# Nanobody Interactions with a RelE/StbE Family Toxin

The surface covered by the nanobody comprised the target's N-terminal strand, an adjoining helical face rich in aliphatic side chains, and acidic residues in nearby loops. The target was a type II toxin-antitoxin system mRNA interferase toxin of the RelE/StbE family, from Candidatus Uhrbacteria. All structures and binding outcomes described here were computed rather than measured.

Target sequence: MDIVYQPMFLRRLKALTPTVQATVIAKVLLFADLKNHQTLGVHKLHGRLKDRYGFSVTPSIRIVFCYTTTKPREAHLLTVGPHDVYDT

Starting nanobody sequence: QVQLQESGGGLVQAGGSLRLSCAASGTISDDDTTGWYRQAPGKEREFVATILPLGIAIYADSVKGRFTISRDNAKNTVYLQMNSLKPEDTAVYYCAVSRYFSIFSTSRVDYWGQGTQVTVSS

Residues are numbered sequentially along each chain, not by an antibody scheme. Initially, the binder's CDR1 and CDR2 lay against the helical face, while CDR3 ran along the strand and reached the target's D2 and E74. Each candidate was made from the template, meaning the best design up to that point.

## The helical face and the N-terminal strand

The first candidate, L52M+I56T, altered two CDR2 residues that rested against the target's I25. Predicted affinity was essentially unchanged. Both replacements still met I25, and M52 also reached the target's Y5, suggesting some latitude in side-chain shape here.

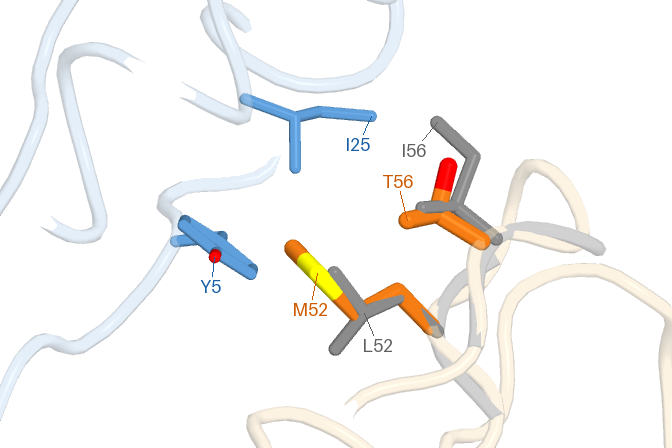
L52M+I56T beside Y5 and I25, with old side chains in gray, new ones in orange and target residues in blue. Only one of the repeated predictions is pictured each time, with dashes for its possible hydrogen bonds; the text follows the consensus of the predictions, so the two can differ.

In CDR3, Y100R replaced a tyrosine lying on the target's V4. The mutation was predicted to be harmless. The arginine only grazed V4, while the binder's F104 gained contact with the target's A32, so the tyrosine's packing appeared dispensable or readily offset.

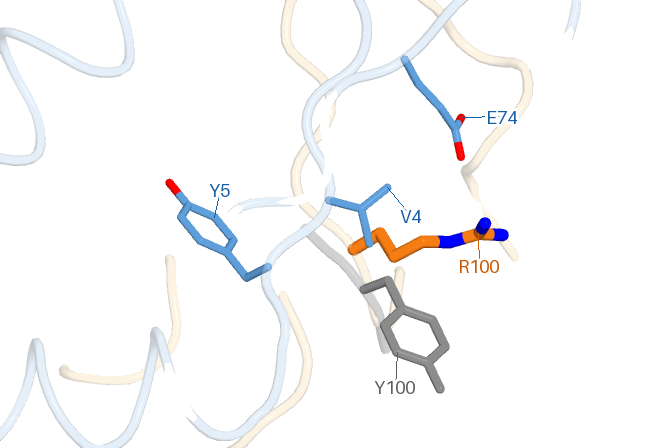
Y100R with the target's V4, Y5 and E74.

The neighboring F101 was packed against the target's Y5, and F101T exchanged its ring for a small polar group. Computed binding stayed about level. T101 still met Y5, and the binder's L52, I58 and F104 gained contacts with the target's Y5, I25 and A32, respectively. These gains may have balanced the withdrawal of the binder's D31 from L10 and L54 from Q21.

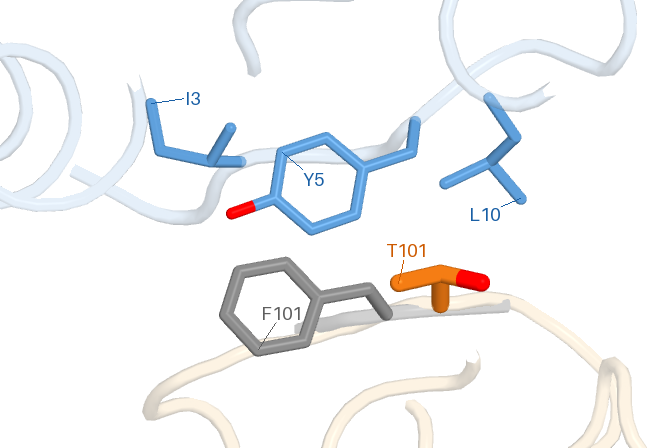
F101T among the target's I3, Y5 and L10.

F101V+R108T changed the same phenylalanine along with an arginine that formed a salt bridge to the target's E74. Predicted affinity decreased, and the nanobody could not be placed reliably on the target. Neither mutation was tried alone, so the loss could not be assigned to either.

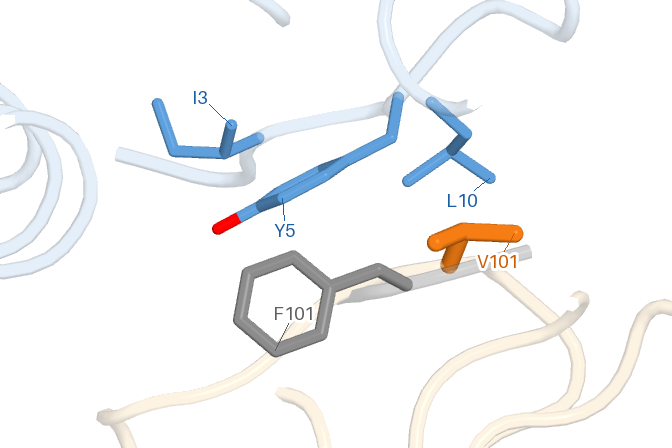
F101V, one mutation of the pair, near the target's I3, Y5 and L10.

F101L substituted an aliphatic side chain for the ring against the target's Y5. The modelled interface was about as good as before. Leucine preserved that contact and the binder's F104 reached the target's L29, implying that position 101 did not need to be aromatic.

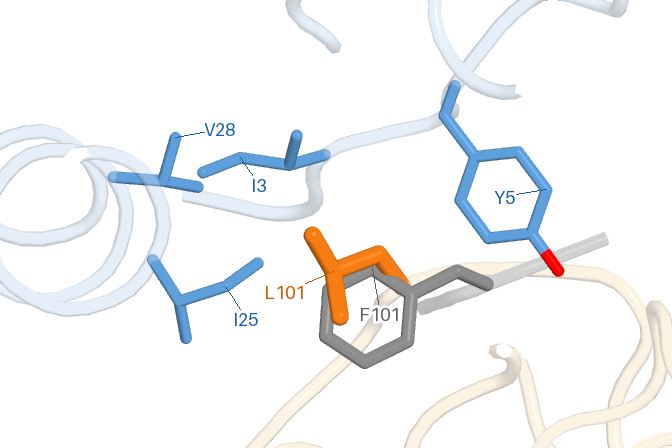
F101L with the target's I3, Y5, I25 and V28.

R108N replaced the binder's salt-bridge partner for E74 with a neutral amide. This had no appreciable effect on computed binding. The asparagine formed a hydrogen bond to the same glutamate, apparently an adequate substitute for the charge pair.

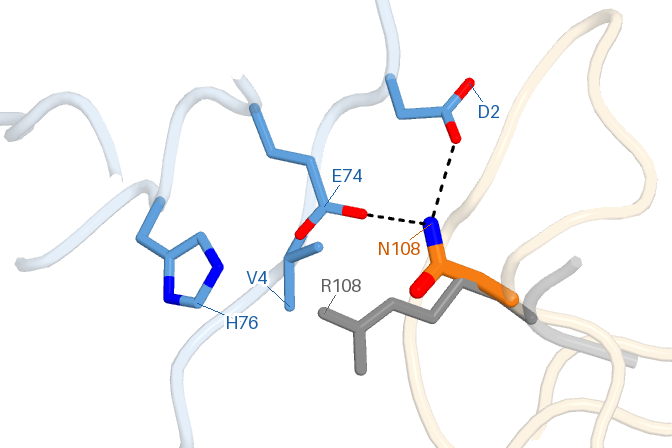
R108N near the target's D2, V4, E74 and H76.

P53A+S102A altered a CDR2 proline seated on the target's L10 and a CDR3 serine that brushed its D2 and I3. Together, the mutations were predicted to be harmless. A53 stayed on L10 and A102 lightly touched I3, so a small nonpolar residue seemed able to stand in for the proline.

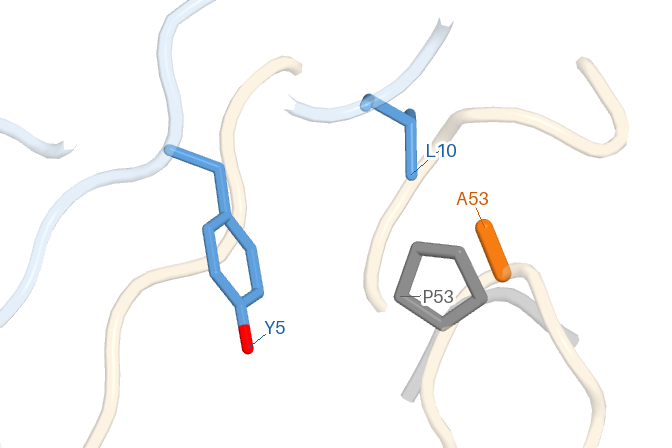
P53A beside the target's Y5 and L10.

P53S placed a hydroxyl group at the same contact with the target's L10. Computed binding went down, and no dependable binding orientation emerged. Since alanine had been tolerated, the likely cost was polarity against a hydrophobic surface, more than loss of the proline ring.

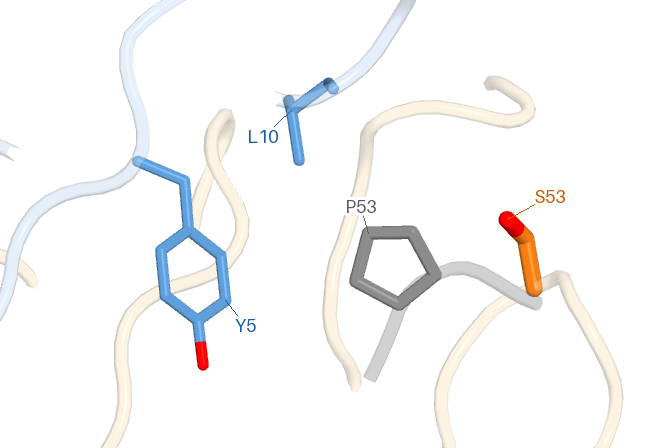
P53S beside the target's Y5 and L10.

I58R introduced a charge where the binder's isoleucine lay on the target's L29. Predicted affinity remained much the same. The arginine kept that contact, plausibly through its aliphatic stem. Elsewhere, the binder's F104 reached the target's A32, while L52 parted from the target's I25.

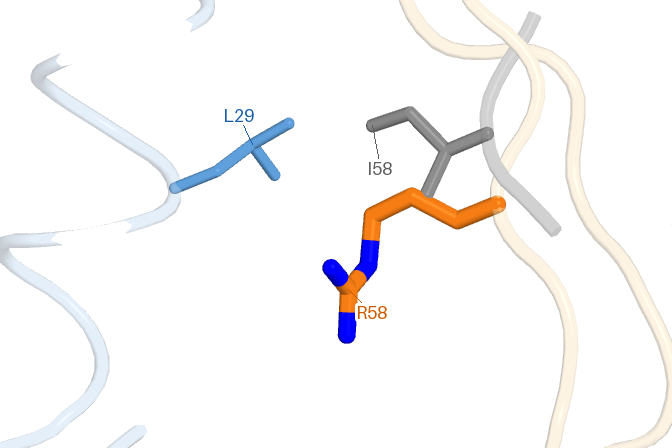
I58R next to the target's L29.

D31G+R108N removed a CDR1 aspartate that touched the target's L10 and paired with its K14, together with the arginine paired with its E74. The combination was predicted to weaken binding and gave no trustworthy model of the complex. Because R108N alone had been tolerated, the cause was probably D31G or the loss of both salt bridges at once.

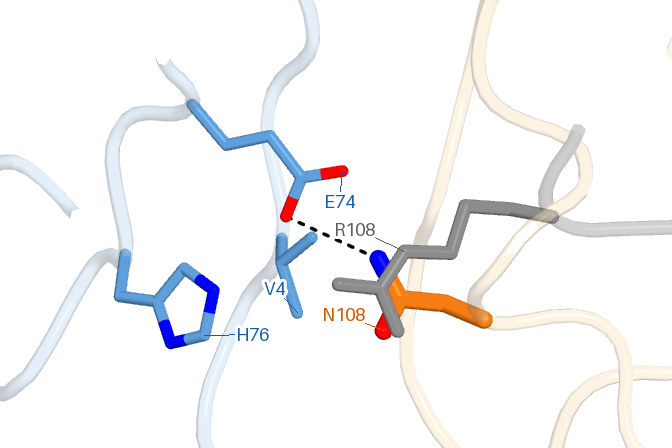
R108N, one mutation of the pair, with the target's V4, E74 and H76.

F101Q put a flexible amide in place of the ring that lay on the target's Y5. Predicted affinity increased, and this candidate replaced the starting design as the template. The nanobody shifted, with Q101 lying against Y5 and P7 and forming a main-chain hydrogen bond to the Y5 backbone. The binder's T33 also bonded to Y5, and its L52 and L54 settled onto the target's L10. In exchange, L52 left the target's I25, and D31 lost both its L10 contact and its K14 salt bridge. Because the new backbone bond did not involve the side chain, glutamine probably helped indirectly, by allowing a closer fit along the strand.

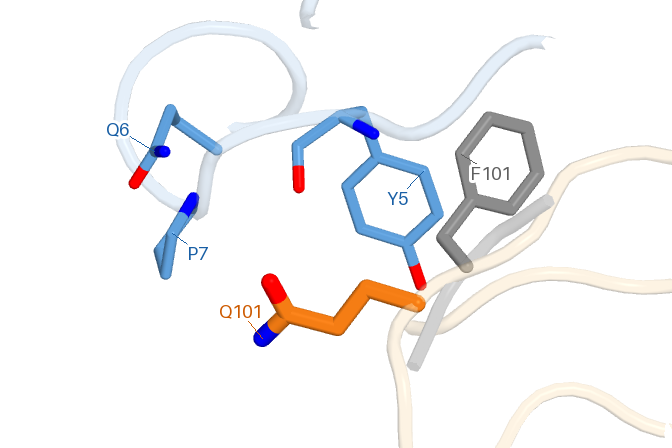
F101Q with the target's Y5, Q6 and P7, the old binder superimposed on the new pose.

In this template the binder's I56 rested on the target's L13, and I56P replaced it with proline. Computed binding went down sharply, leaving no reliable placement of the nanobody. Threonine had been tolerated here in the earlier pose, so proline's restricted backbone and missing amide hydrogen may have distorted CDR2.

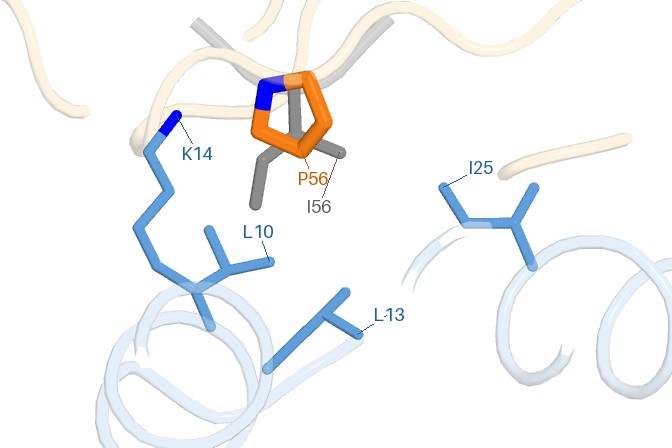
I56P superimposed on the earlier design's pose, with the target's L10, L13, K14 and I25.

## CDR3 along the strand and the acidic patch

S107H enlarged a binder serine that was hydrogen-bonded to the target's D2. The modelled interface neither improved nor deteriorated appreciably. Histidine bonded to the same aspartate, apparently trading one polar contact for an equivalent one.

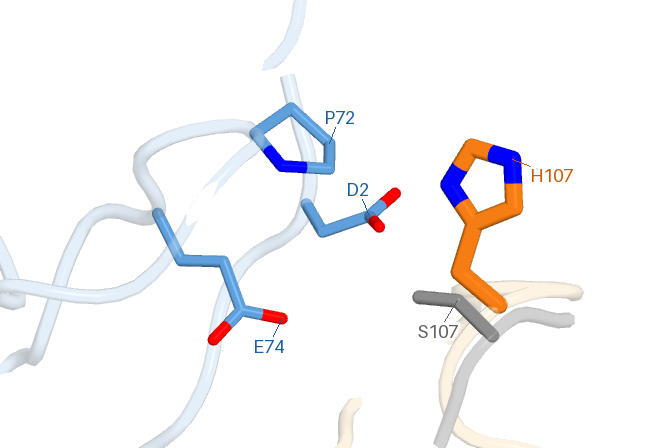
S107H with the target's D2, P72 and E74.

Y100V+S102W changed the residues flanking the binder's Q101. The tyrosine now only skimmed the target's V4, and the serine lightly touched I3, V4 and Y5. The pair was predicted to be harmful. W102 lay against V4, V100 had no stable contact, and the binder's I58 reached Y5. However, several contacts that had arrived with F101Q disappeared: those of the binder's T33, L52 and Q101 with Y5, L10 and P7, respectively. The bulky indole may have disturbed the fit along the strand, although the mutations were not tested separately.

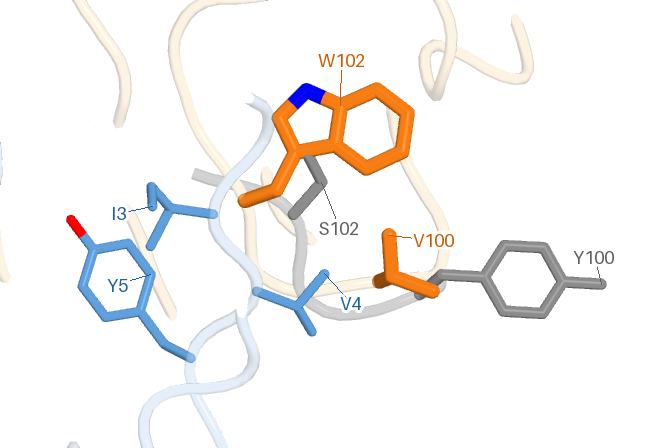
Y100V+S102W along the target's I3, V4 and Y5.

A57I+S107R combined a mutation at a CDR2 alanine in marginal contact with the target's I25 and another at the serine bonded to its D2. Computed binding went up, and both mutations entered the template. R107 formed salt bridges with D2 and E74 and lay against P72 and E74, whereas I57 remained at the fringe of I25. The binder's L54 also gained contact with the target's R11. A long cationic side chain spanning the acidic residues was the more plausible explanation, but no candidate isolated its contribution.

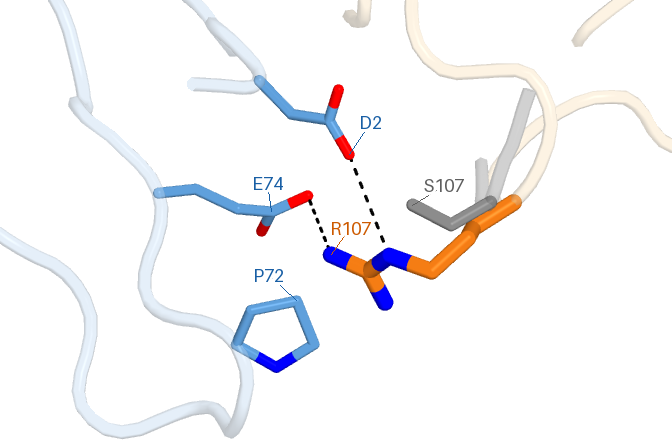
S107R, one mutation of the pair, with the target's D2, P72 and E74.

R108Y then replaced the adjacent arginine, which still formed a salt bridge with the target's E74. Predicted affinity held steady. The tyrosine lay against E74 and hydrogen-bonded to it, while the binder's T33 lost its bond to the target's Y5. As with asparagine, a neutral hydrogen-bond donor seemed sufficient.

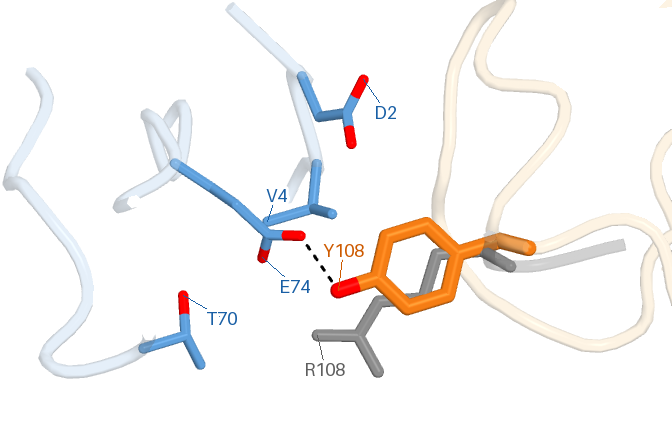
R108Y near the target's D2, V4, T70 and E74.

## CDR2 against the helices

P53F introduced a large aromatic group where the binder's proline sat on the target's L10. The modelled interface deteriorated markedly. F53 still touched L10, but the binder's T33, I58 and Q101 lost their respective contacts with the target's Y5, L29 and P7. The ring was probably too large for the site and displaced the surrounding loops.

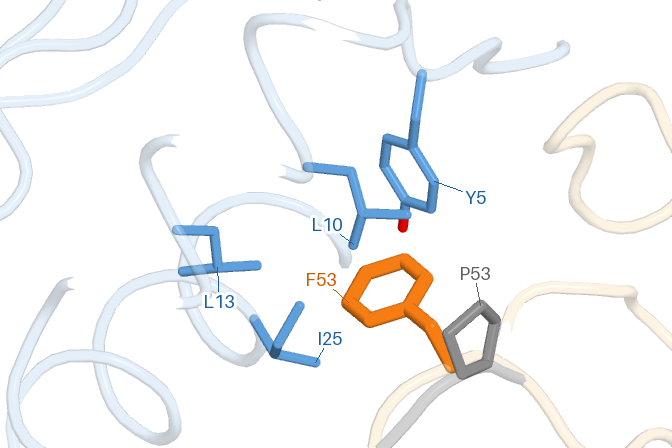
P53F with the target's Y5, L10, L13 and I25, the old binder superimposed on the new pose.

Y59R changed a binder tyrosine that made only glancing contact with the target's L29. The mutation was predicted to be harmless. Arginine was equally peripheral, consistent with a position that contributed little to the interface.

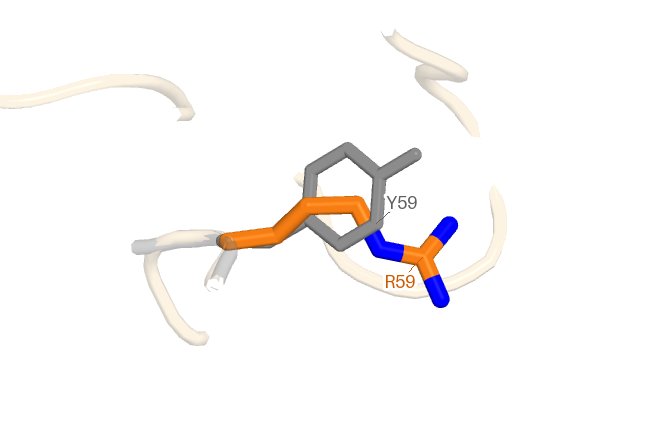
Y59R, with no target residue near enough to be drawn.

I58F enlarged a binder isoleucine that lay across the target's I25 and L29. This was predicted to strengthen binding, and the mutation was retained. Phenylalanine kept both contacts and extended to V28, although the binder's I56 lost contact with the target's L10. The broad ring probably covered this hydrophobic stretch of helix more fully than isoleucine or arginine had.

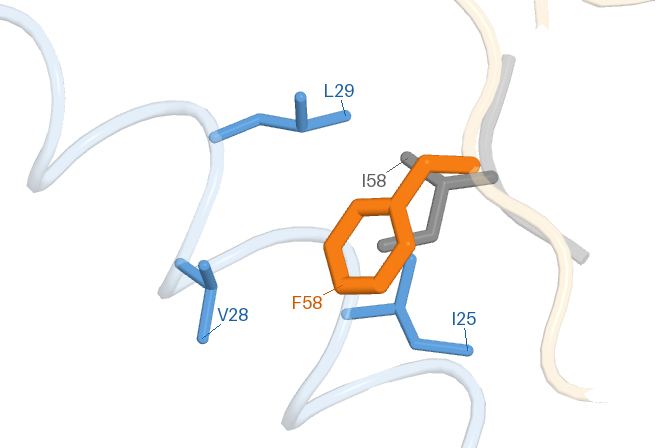
I58F against the target's I25, V28 and L29.

## The interface as a whole

The best design carried A57I+I58F+F101Q+S107R. Its predicted affinity was far higher than that of the starting nanobody, and its interface was modelled with confidence.

Final nanobody sequence: QVQLQESGGGLVQAGGSLRLSCAASGTISDDDTTGWYRQAPGKEREFVATILPLGIIFYADSVKGRFTISRDNAKNTVYLQMNSLKPEDTAVYYCAVSRYQSIFSTRRVDYWGQGTQVTVSS

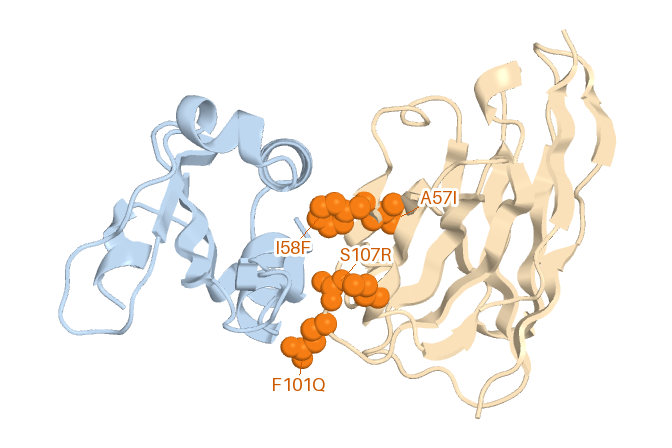
The final complex, with the target in pale blue, the binder in pale orange and side chains that differ from the start as orange spheres.

Along the target's N-terminal strand, the predictions favored backbone pairing, with the binder's Q101 bonded to Y5 and I103 to I3. Glutamine was the preferred residue at 101, where phenylalanine, leucine and threonine were roughly equivalent to one another.

On the helical face, they favored hydrophobic side chains matched to the available space. The binder's L52, P53 and L54 gathered around the target's L10, I56 met its L13, F58 covered its I25, V28 and L29, and F104 spanned its I3, L29 and A32. An aromatic ring suited position 58, whereas position 53 called for a small nonpolar residue.

At the acidic patch, the favored arrangement had the binder's R107 bridging D2 and E74, supported by a hydrogen bond from S105 to D2. Position 108 accepted arginine, asparagine or tyrosine as a partner for E74.

The predictions argued against serine or phenylalanine at binder position 53 and proline at 56, and against the combinations F101V+R108T, D31G+R108N and Y100V+S102W. Overall, they favored a binder that paired closely with the strand and added bulk or positive charge only where that fit was preserved.